The surface this nanobody covers on a rhodanese-like domain-containing protein from Ilyomonas limi is made of a short helix, the loop that follows it, and nearby strands and loops. It has a hydrophobic middle and a polar rim. All the structures and outcomes here are computed predictions, and none has been measured in an assay.

The target: MRPAITKQEVQLLQQTNASVKMVDIRAIEEYEKQHIPRVMNIPAEHLNDNLIVFDREDIIVCICTHGKERSQQAAELLYHQGFKNTFYLLGGTAGWLNQETPLAKASTDISLLHLEAAMNNREN

The starting nanobody: QVQLVESGGGLVQAGGSLRLSCAASGRTSSLYSMGWFRQAQGKEREFVATIRLSSGSTYYTNSVKGRFTISRDDATNTVYLQMNSLKPEDTAIYYCAAGRSSNGVYGHFAKYLDYWGQGTQVTVSS

Folding the sequences together gives this model.
Amino acid sequence: MRPAITKQEVQLLQQTNASVKMVDIRAIEEYEKQHIPRVMNIPAEHLNDNLIVFDREDIIVCICTHGKERSQQAAELLYHQGFKNTFYLLGGTAGWLNQETPLAKASTDISLLHLEAAMNNREN
Amino acid sequence: QVQLVESGGGLVQAGGSLRLSCAASGRTSSLYSMGWFRQAQGKEREFVATIRLSSGSTYYTNSVKGRFTISRDDATNTVYLQMNSLKPEDTAIYYCAAGRSSNGVYGHFAKYLDYWGQGTQVTVSS
């Protein structure tokens, strides 16, 4: 199963020379209602037909509304197509846009697990 | 089992240079990446640079880009961090880290790195 990535982790990668491709895999109607700024839309059923937009070294972040099964499955599809740096966005579009407030809310279970694992790896 | 040994830290004046080394020993054929993290006093550990061992591709945090260069010597399983134009903000403990995951995870995240050195202090005075 492909791992989740948090907004903070994506922003950290954007502070490097890594190639980060964020893709909203929702239907165009959901995307047009509300989406993360400057994120491309490729509905999940069209991912296999649009692989040309990705390079093998891209860090690809699959996004749905809440970062659940649909984005996980999209990340798995891309991984099996040879894009080894695929993730799904924890909390999805909703989580990303809510974290732009001055006071961030508690993360989901997956986000907490990632934070705890990172902290415990080095005891620092 | 992989062991990482850092060397090359020390005290240097702003504008100066240092070269850090990280020698890997043990079952190094399983490593996919090697890189450097740093931790300043009172701050969280942060990514500095990584090299993907299969391709030689290098990645840097923006604050060191153009000043720091990561490189490798495959014959000795050693990775270097050449640090030029050092600033007081670069003062930190520098850790070498290496990962076994071939899942296409870059060495940007501590949680994917299986092996860590003990750290070497770099201090940049004004």

Numbering runs sequentially along each chain, with no antibody scheme. At the start, the binder's CDR3 lays Val105, His108 and Phe109 against a patch that includes the target's Leu13 and Phe87. The binder's Thr58, Tyr60 and Asn62 hydrogen bond with the target's Asn17 and Gln15. Salt bridges join binder Arg52 to target Glu57, and binder Lys111 to target Glu9. Each mutant is built on the running best and compared with it.

The predicted outcome of Y59L for engagement of the target is a loss. The binder's Tyr59, in CDR2, rests against the target's Asn17 and Ala18. With leucine there, the complex has no reliable pose, so we can't read the new contacts. A purely hydrocarbon side chain may be a poor match for this partly polar loop.

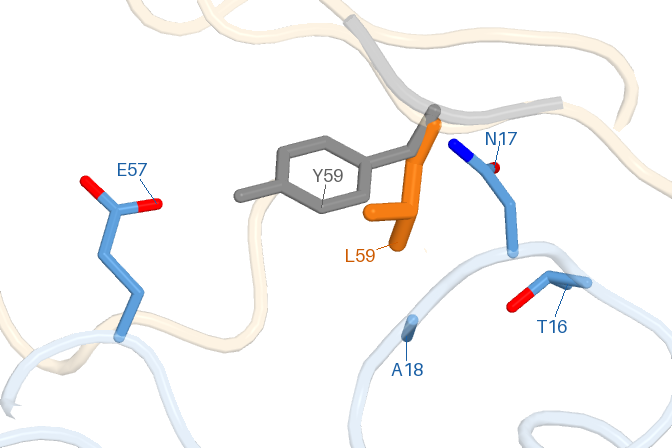
Y59L, overlaid on the earlier pose near the target's Asn17 and Ala18, with the old side chain gray, the new one orange and target residues blue. Here and below, any dashes link polar atoms that lie close in one sampled model; the text counts only contacts that most of the models share.

The expectation is that R52Q with Y59H weakens binding. Glutamine lacks the charge for Arg52's salt bridge to the target's Glu57, and histidine offers the target's Asn17 and Ala18 a smaller ring. The placement is uncertain, and either edit could be responsible.

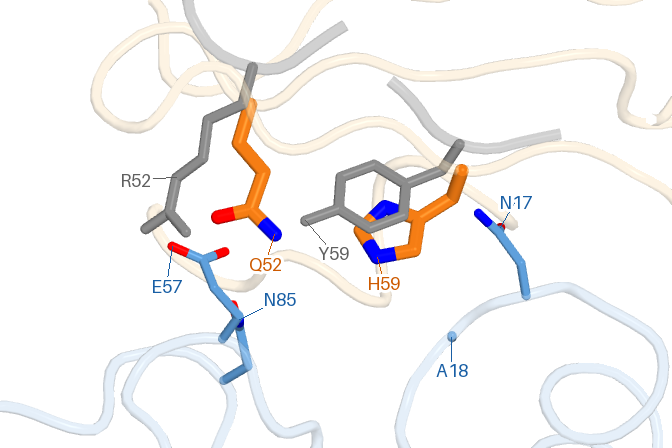
R52Q and Y59H with the target's Asn17, Ala18, Glu57 and Asn85.

For Y59T, the computed call is no real difference. Threonine still lies against the target's Asn17 and Ala18. The binder's Thr58 loses its hydrogen bond to Asn17, while its Arg52 gains one to the target's Asn85. The ring appears dispensable, perhaps because threonine also carries a hydroxyl. The starting design remains the running best.

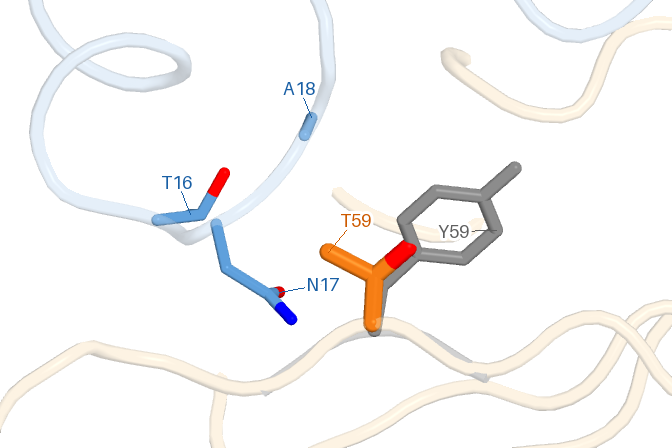
Y59T beside the target's Thr16, Asn17 and Ala18.

The R100L mutant is predicted to bind far more strongly than the running best. Neither arginine nor leucine at this CDR3 position makes a lasting contact with the target, so the contacts don't explain it. Leucine might help the loop settle into a useful shape. R100L is carried forward.

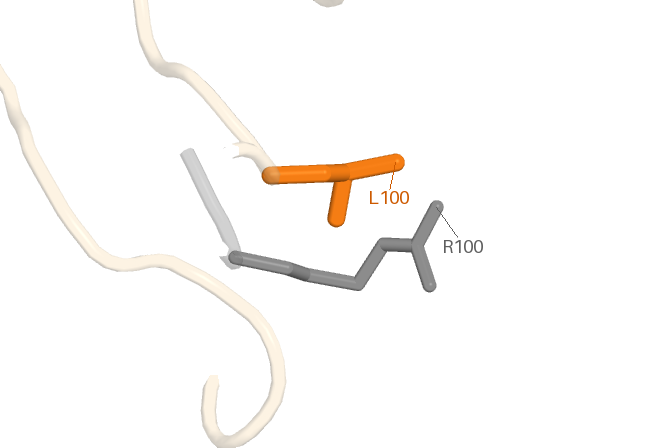
R100L, with no target residue near enough to draw.

H108K with F109R brings a large loss in predicted engagement. The binder's His108 lies on the target's Leu13, and Phe109 covers Glu9, Leu12 and Leu13. With both rings swapped for positive side chains, no dependable pose emerges. Burying charge against leucines is a likely cost.

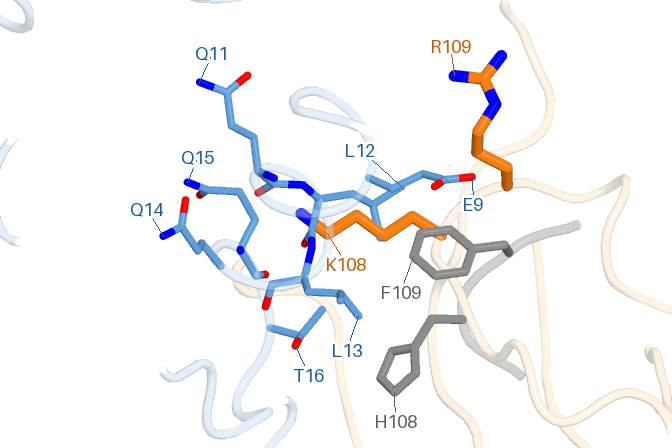
H108K and F109R, overlaid on the earlier pose by the target's Glu9, Leu12 and Leu13.

T58F, F109R and Y112A together are expected to weaken binding greatly. The binder's Thr58 has a backbone hydrogen bond with the target's Asn17, and its Tyr112 only grazes Glu9. The mutant can't be placed with confidence. F109R again takes a ring off the target's leucines, which makes it a suspect, though it hasn't been tried alone.

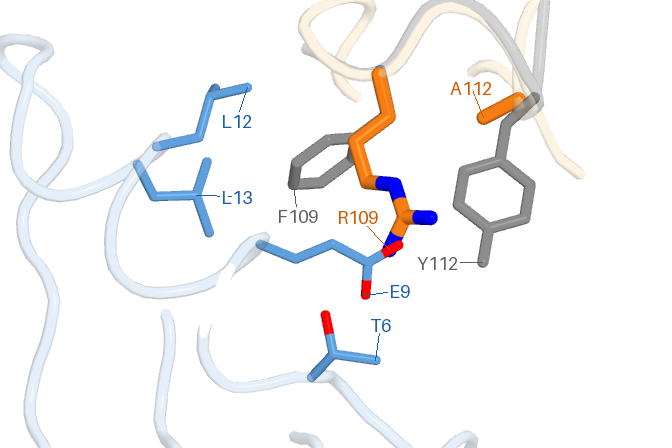
F109R and Y112A, overlaid on the earlier pose by the target's Glu9, Leu12 and Leu13.

For G104Y, H108F and K111E, the computed call is better. In the running best, the binder's Gly104 has no stable contact. Tyrosine there hydrogen bonds to the backbone of the target's Glu57 and leans on Ile59 and Asn85. Phe108 keeps histidine's contact with the target's Leu13 and adds Thr16 and Ala18. Glu111 gives up the salt bridge to the target's Glu9. The extra aromatic packing plausibly outweighs that loss, but the credit can't be divided. All three edits are kept.

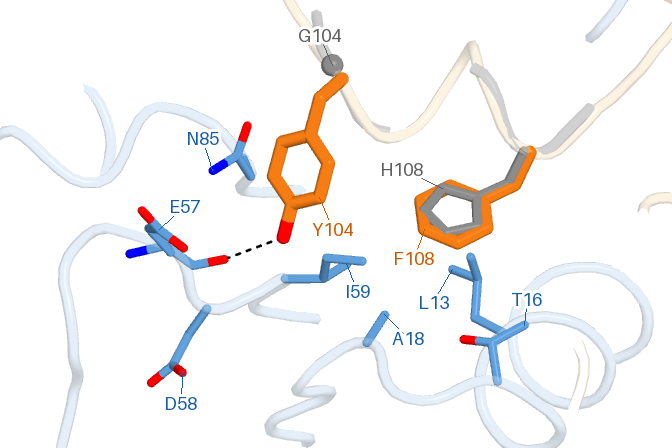
G104Y and H108F among the target's Leu13, Thr16, Ala18, Glu57, Ile59 and Asn85.

The mutant with R52G, V105G and E111D is modelled as binding less strongly than the running best. The binder's Val105 nestles among the target's Leu13, Ile59, Asn85 and Phe87, whereas glycine only brushes the last two. Gly52 loses the salt bridge to the target's Glu57, and Asp111, like the glutamate, holds no contact. The pose shifts, and the binder's Tyr112 loses a hydrogen bond to the target's Glu9. Emptying the valine's hydrophobic niche is a plausible cause.

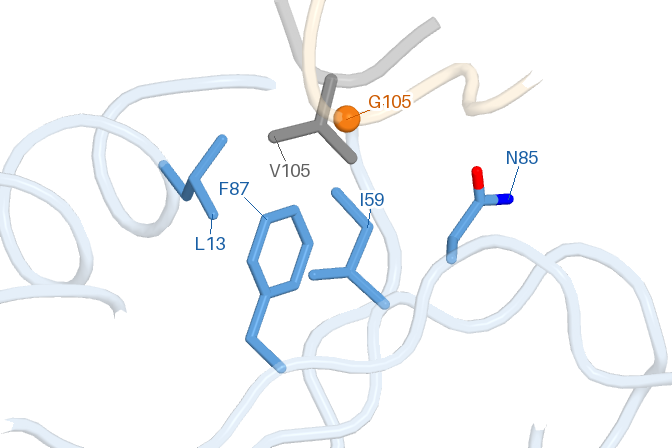
V105G with the target's Leu13, Ile59, Asn85 and Phe87.

The predicted result of S57R, N103H and Y112F is essentially no change. Binder position 57 stays clear of the target, and His103, like the asparagine, only skims the rim at Arg2 and Lys84. Phe112 has no hydroxyl to offer Glu9 and lies instead on the target's Leu113, His114 and Ala117. Packing may be compensating for the lost hydrogen bond. None of these edits is kept.

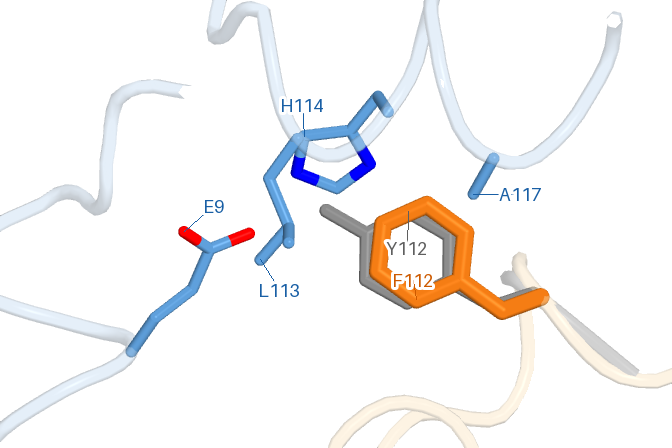
Y112F with the target's Glu9, Leu113, His114 and Ala117.

The expectation is that S29F leaves binding about the same. Neither side chain at this CDR1 position engages the target, so the added ring has nothing there to cover. Serine stays.

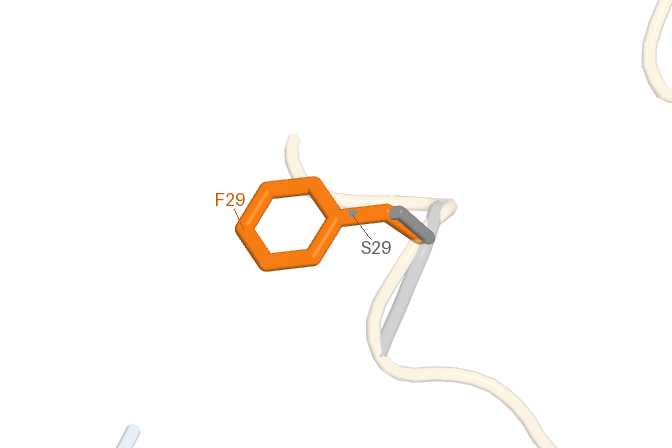
S29F, with no target residue within drawing range.

For R52H, the computed call is no real difference. The binder's salt bridge to the target's Glu57 disappears, and histidine finds no lasting contact in its place. This single edit suggests the bridge adds little, as is common for charge pairs open to water. Arginine stays.

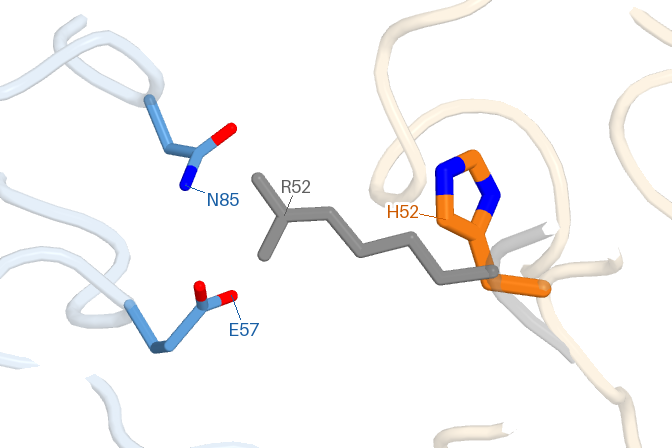
R52H near the target's Glu57 and Asn85.

The S57I mutant is predicted to bind about as strongly as the running best. Isoleucine at this CDR2 position of the binder makes no sustained contact, just as serine and arginine make none. The edit is left behind.

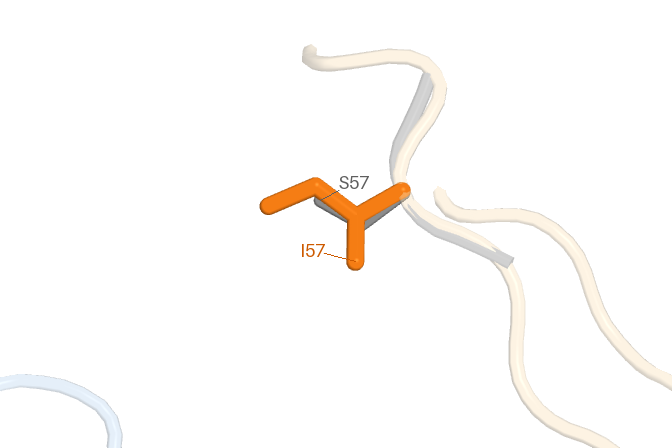
S57I, with no target residue close enough to show.

The outcome of Y59F, N103R and Y112K is a large loss in predicted engagement. The binder's Phe59 still touches the target's Ala18 but lets go of Asn17, which the binder's Lys65 now meets. Arg103 lies on the target's Pro3 and puts positive charge near its Arg2. Lys112 barely reaches the target's Glu9, where tyrosine made a hydrogen bond. Charge repulsion and the two missing hydroxyls could all contribute.

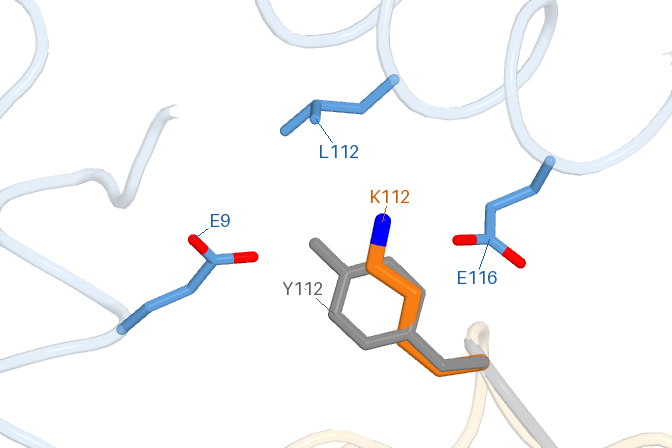
Y112K with the target's Glu9, Leu112 and Glu116.

N103L, F108K and F109W together are expected to weaken binding sharply, and they yield no trustworthy pose. The binder's Asn103 has only light contacts, but Phe108 and Phe109 both cover the target's Leu13. Lysine at 108 again brings charge to that hydrophobic spot, and tryptophan may be too bulky next door. Their effects can't be separated.

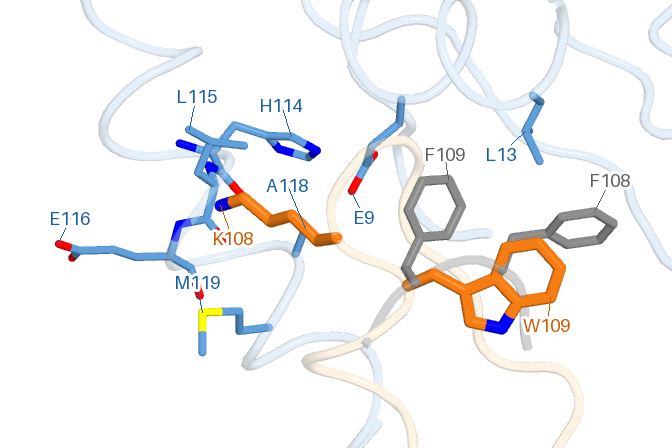
F108K and F109W, overlaid on the earlier pose near the target's Glu9, Leu13 and Leu115.

For N103W, E111V and Y112L, the computed call is far worse. The binder's Trp103 settles on the target's Arg2 and Pro3, while Val111 and Leu112 both meet the target's Leu115. The hydrogen bond to Glu9 is gone and the pose shifts. These new hydrophobic contacts may come at the price of a poorer overall fit.

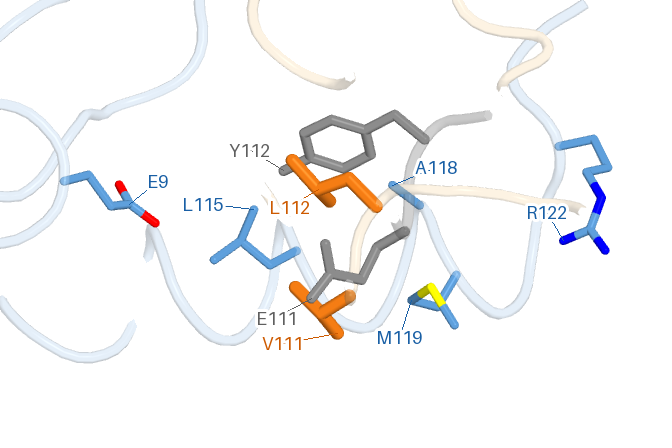
E111V and Y112L with the target's Glu9, Leu115 and Met119.

The mutant with Y59G and Y112I is modelled as binding far less strongly than the running best. The binder's Gly59 hardly touches the target's Asn17, and Ile112 trades the Glu9 hydrogen bond for contact with the target's Leu113. The binder's Tyr60 and Lys65 gain packing on Asn17, but Thr58 loses its bond there, and Arg52 and Tyr104 both lose their links to the target's Glu57. The edits seem to loosen the interface well beyond their own positions.

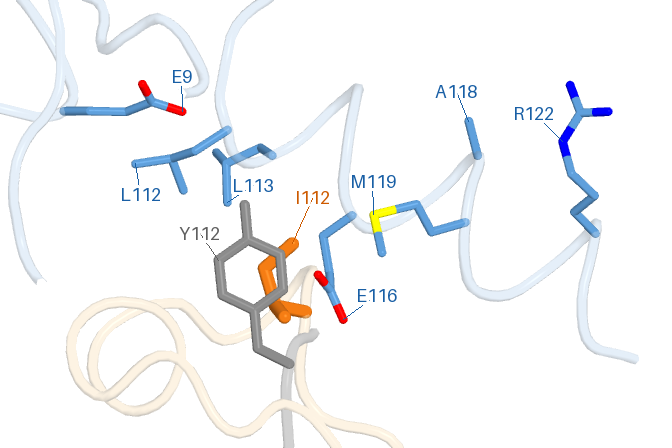
Y112I with the target's Glu9, Leu112, Leu113 and Glu116.

The predicted outcome of G107S with D114E is an improvement. Neither of these CDR3 positions holds a contact with the target before or after, so the contacts offer no explanation. Replacing a glycine can stiffen a loop, but that is conjecture here. Both edits are carried forward.

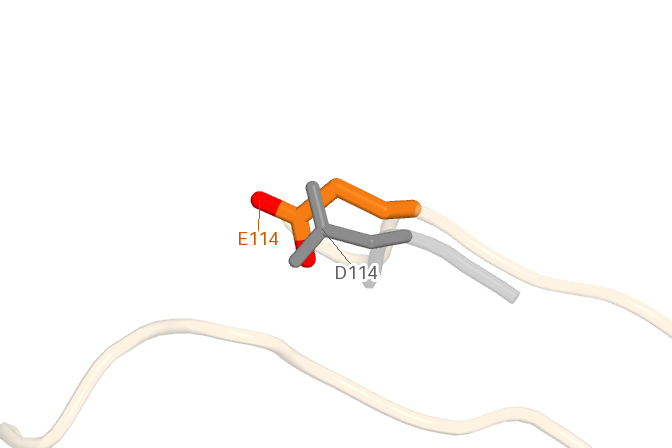
D114E, with no target residue near enough to draw.

The expectation is that S29F with L113M leaves binding much as it is. Neither binder position engages the target with its old or new side chain, and methionine preserves leucine's hydrophobic character. Neither edit is kept.

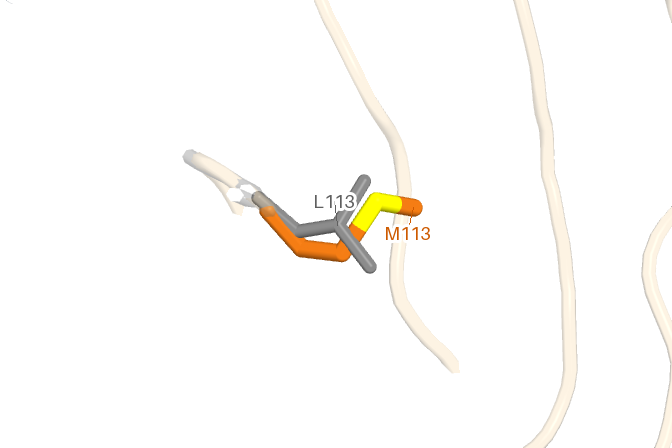
L113M, with no target residue within drawing range.

The overall best carries R100L, G104Y, G107S, H108F, K111E and D114E, all in CDR3. It has a confidently modelled interface and is predicted to bind far better than the start.

Its sequence: QVQLVESGGGLVQAGGSLRLSCAASGRTSSLYSMGWFRQAQGKEREFVATIRLSSGSTYYTNSVKGRFTISRDDATNTVYLQMNSLKPEDTAIYYCAAGLSSNYVYSFFAEYLEYWGQGTQVTVSS

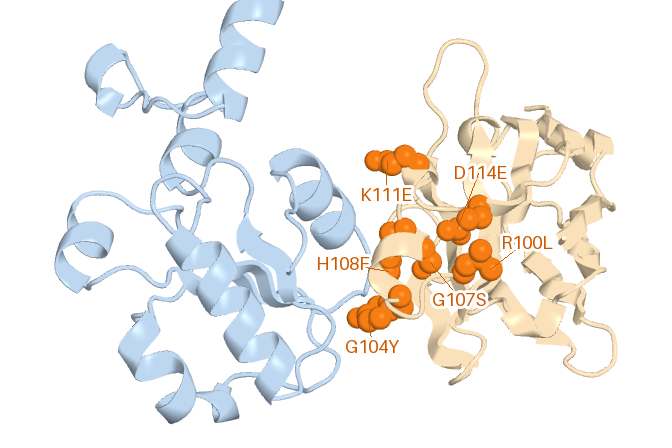
The whole final complex, with the target pale blue, the binder pale orange and the side chains changed from the start as orange spheres.

The predictions favor a binder that covers this target's hydrophobic middle with uncharged side chains. That means phenylalanines at binder positions 108 and 109 over the target's Leu13, with Val105 against Ile59 and Phe87, and Tyr106 also on Phe87. The binder's Tyr104 both packs and hydrogen bonds to the backbone of the target's Glu57. Leucine is favored over arginine at binder position 100, despite making no steady contact.

At the rim, the favored design hydrogen bonds to the target's Asn17 and Gln15 through Thr58, Tyr60 and Asn62, and to the backbone of its Lys84 through Asn103. Binder position 59 does best with tyrosine or threonine, and 112 with an aromatic ring. The starting salt bridges look optional, and the best design even tolerates its Glu111 near the target's Glu9.

The predictions argue against leucine at binder position 59. With less certainty, because these edits come in groups, they also argue against positive charge at 108 or 109, glycine at 59 or 105, arginine or large hydrophobic side chains at 103, and removing the ring at 112.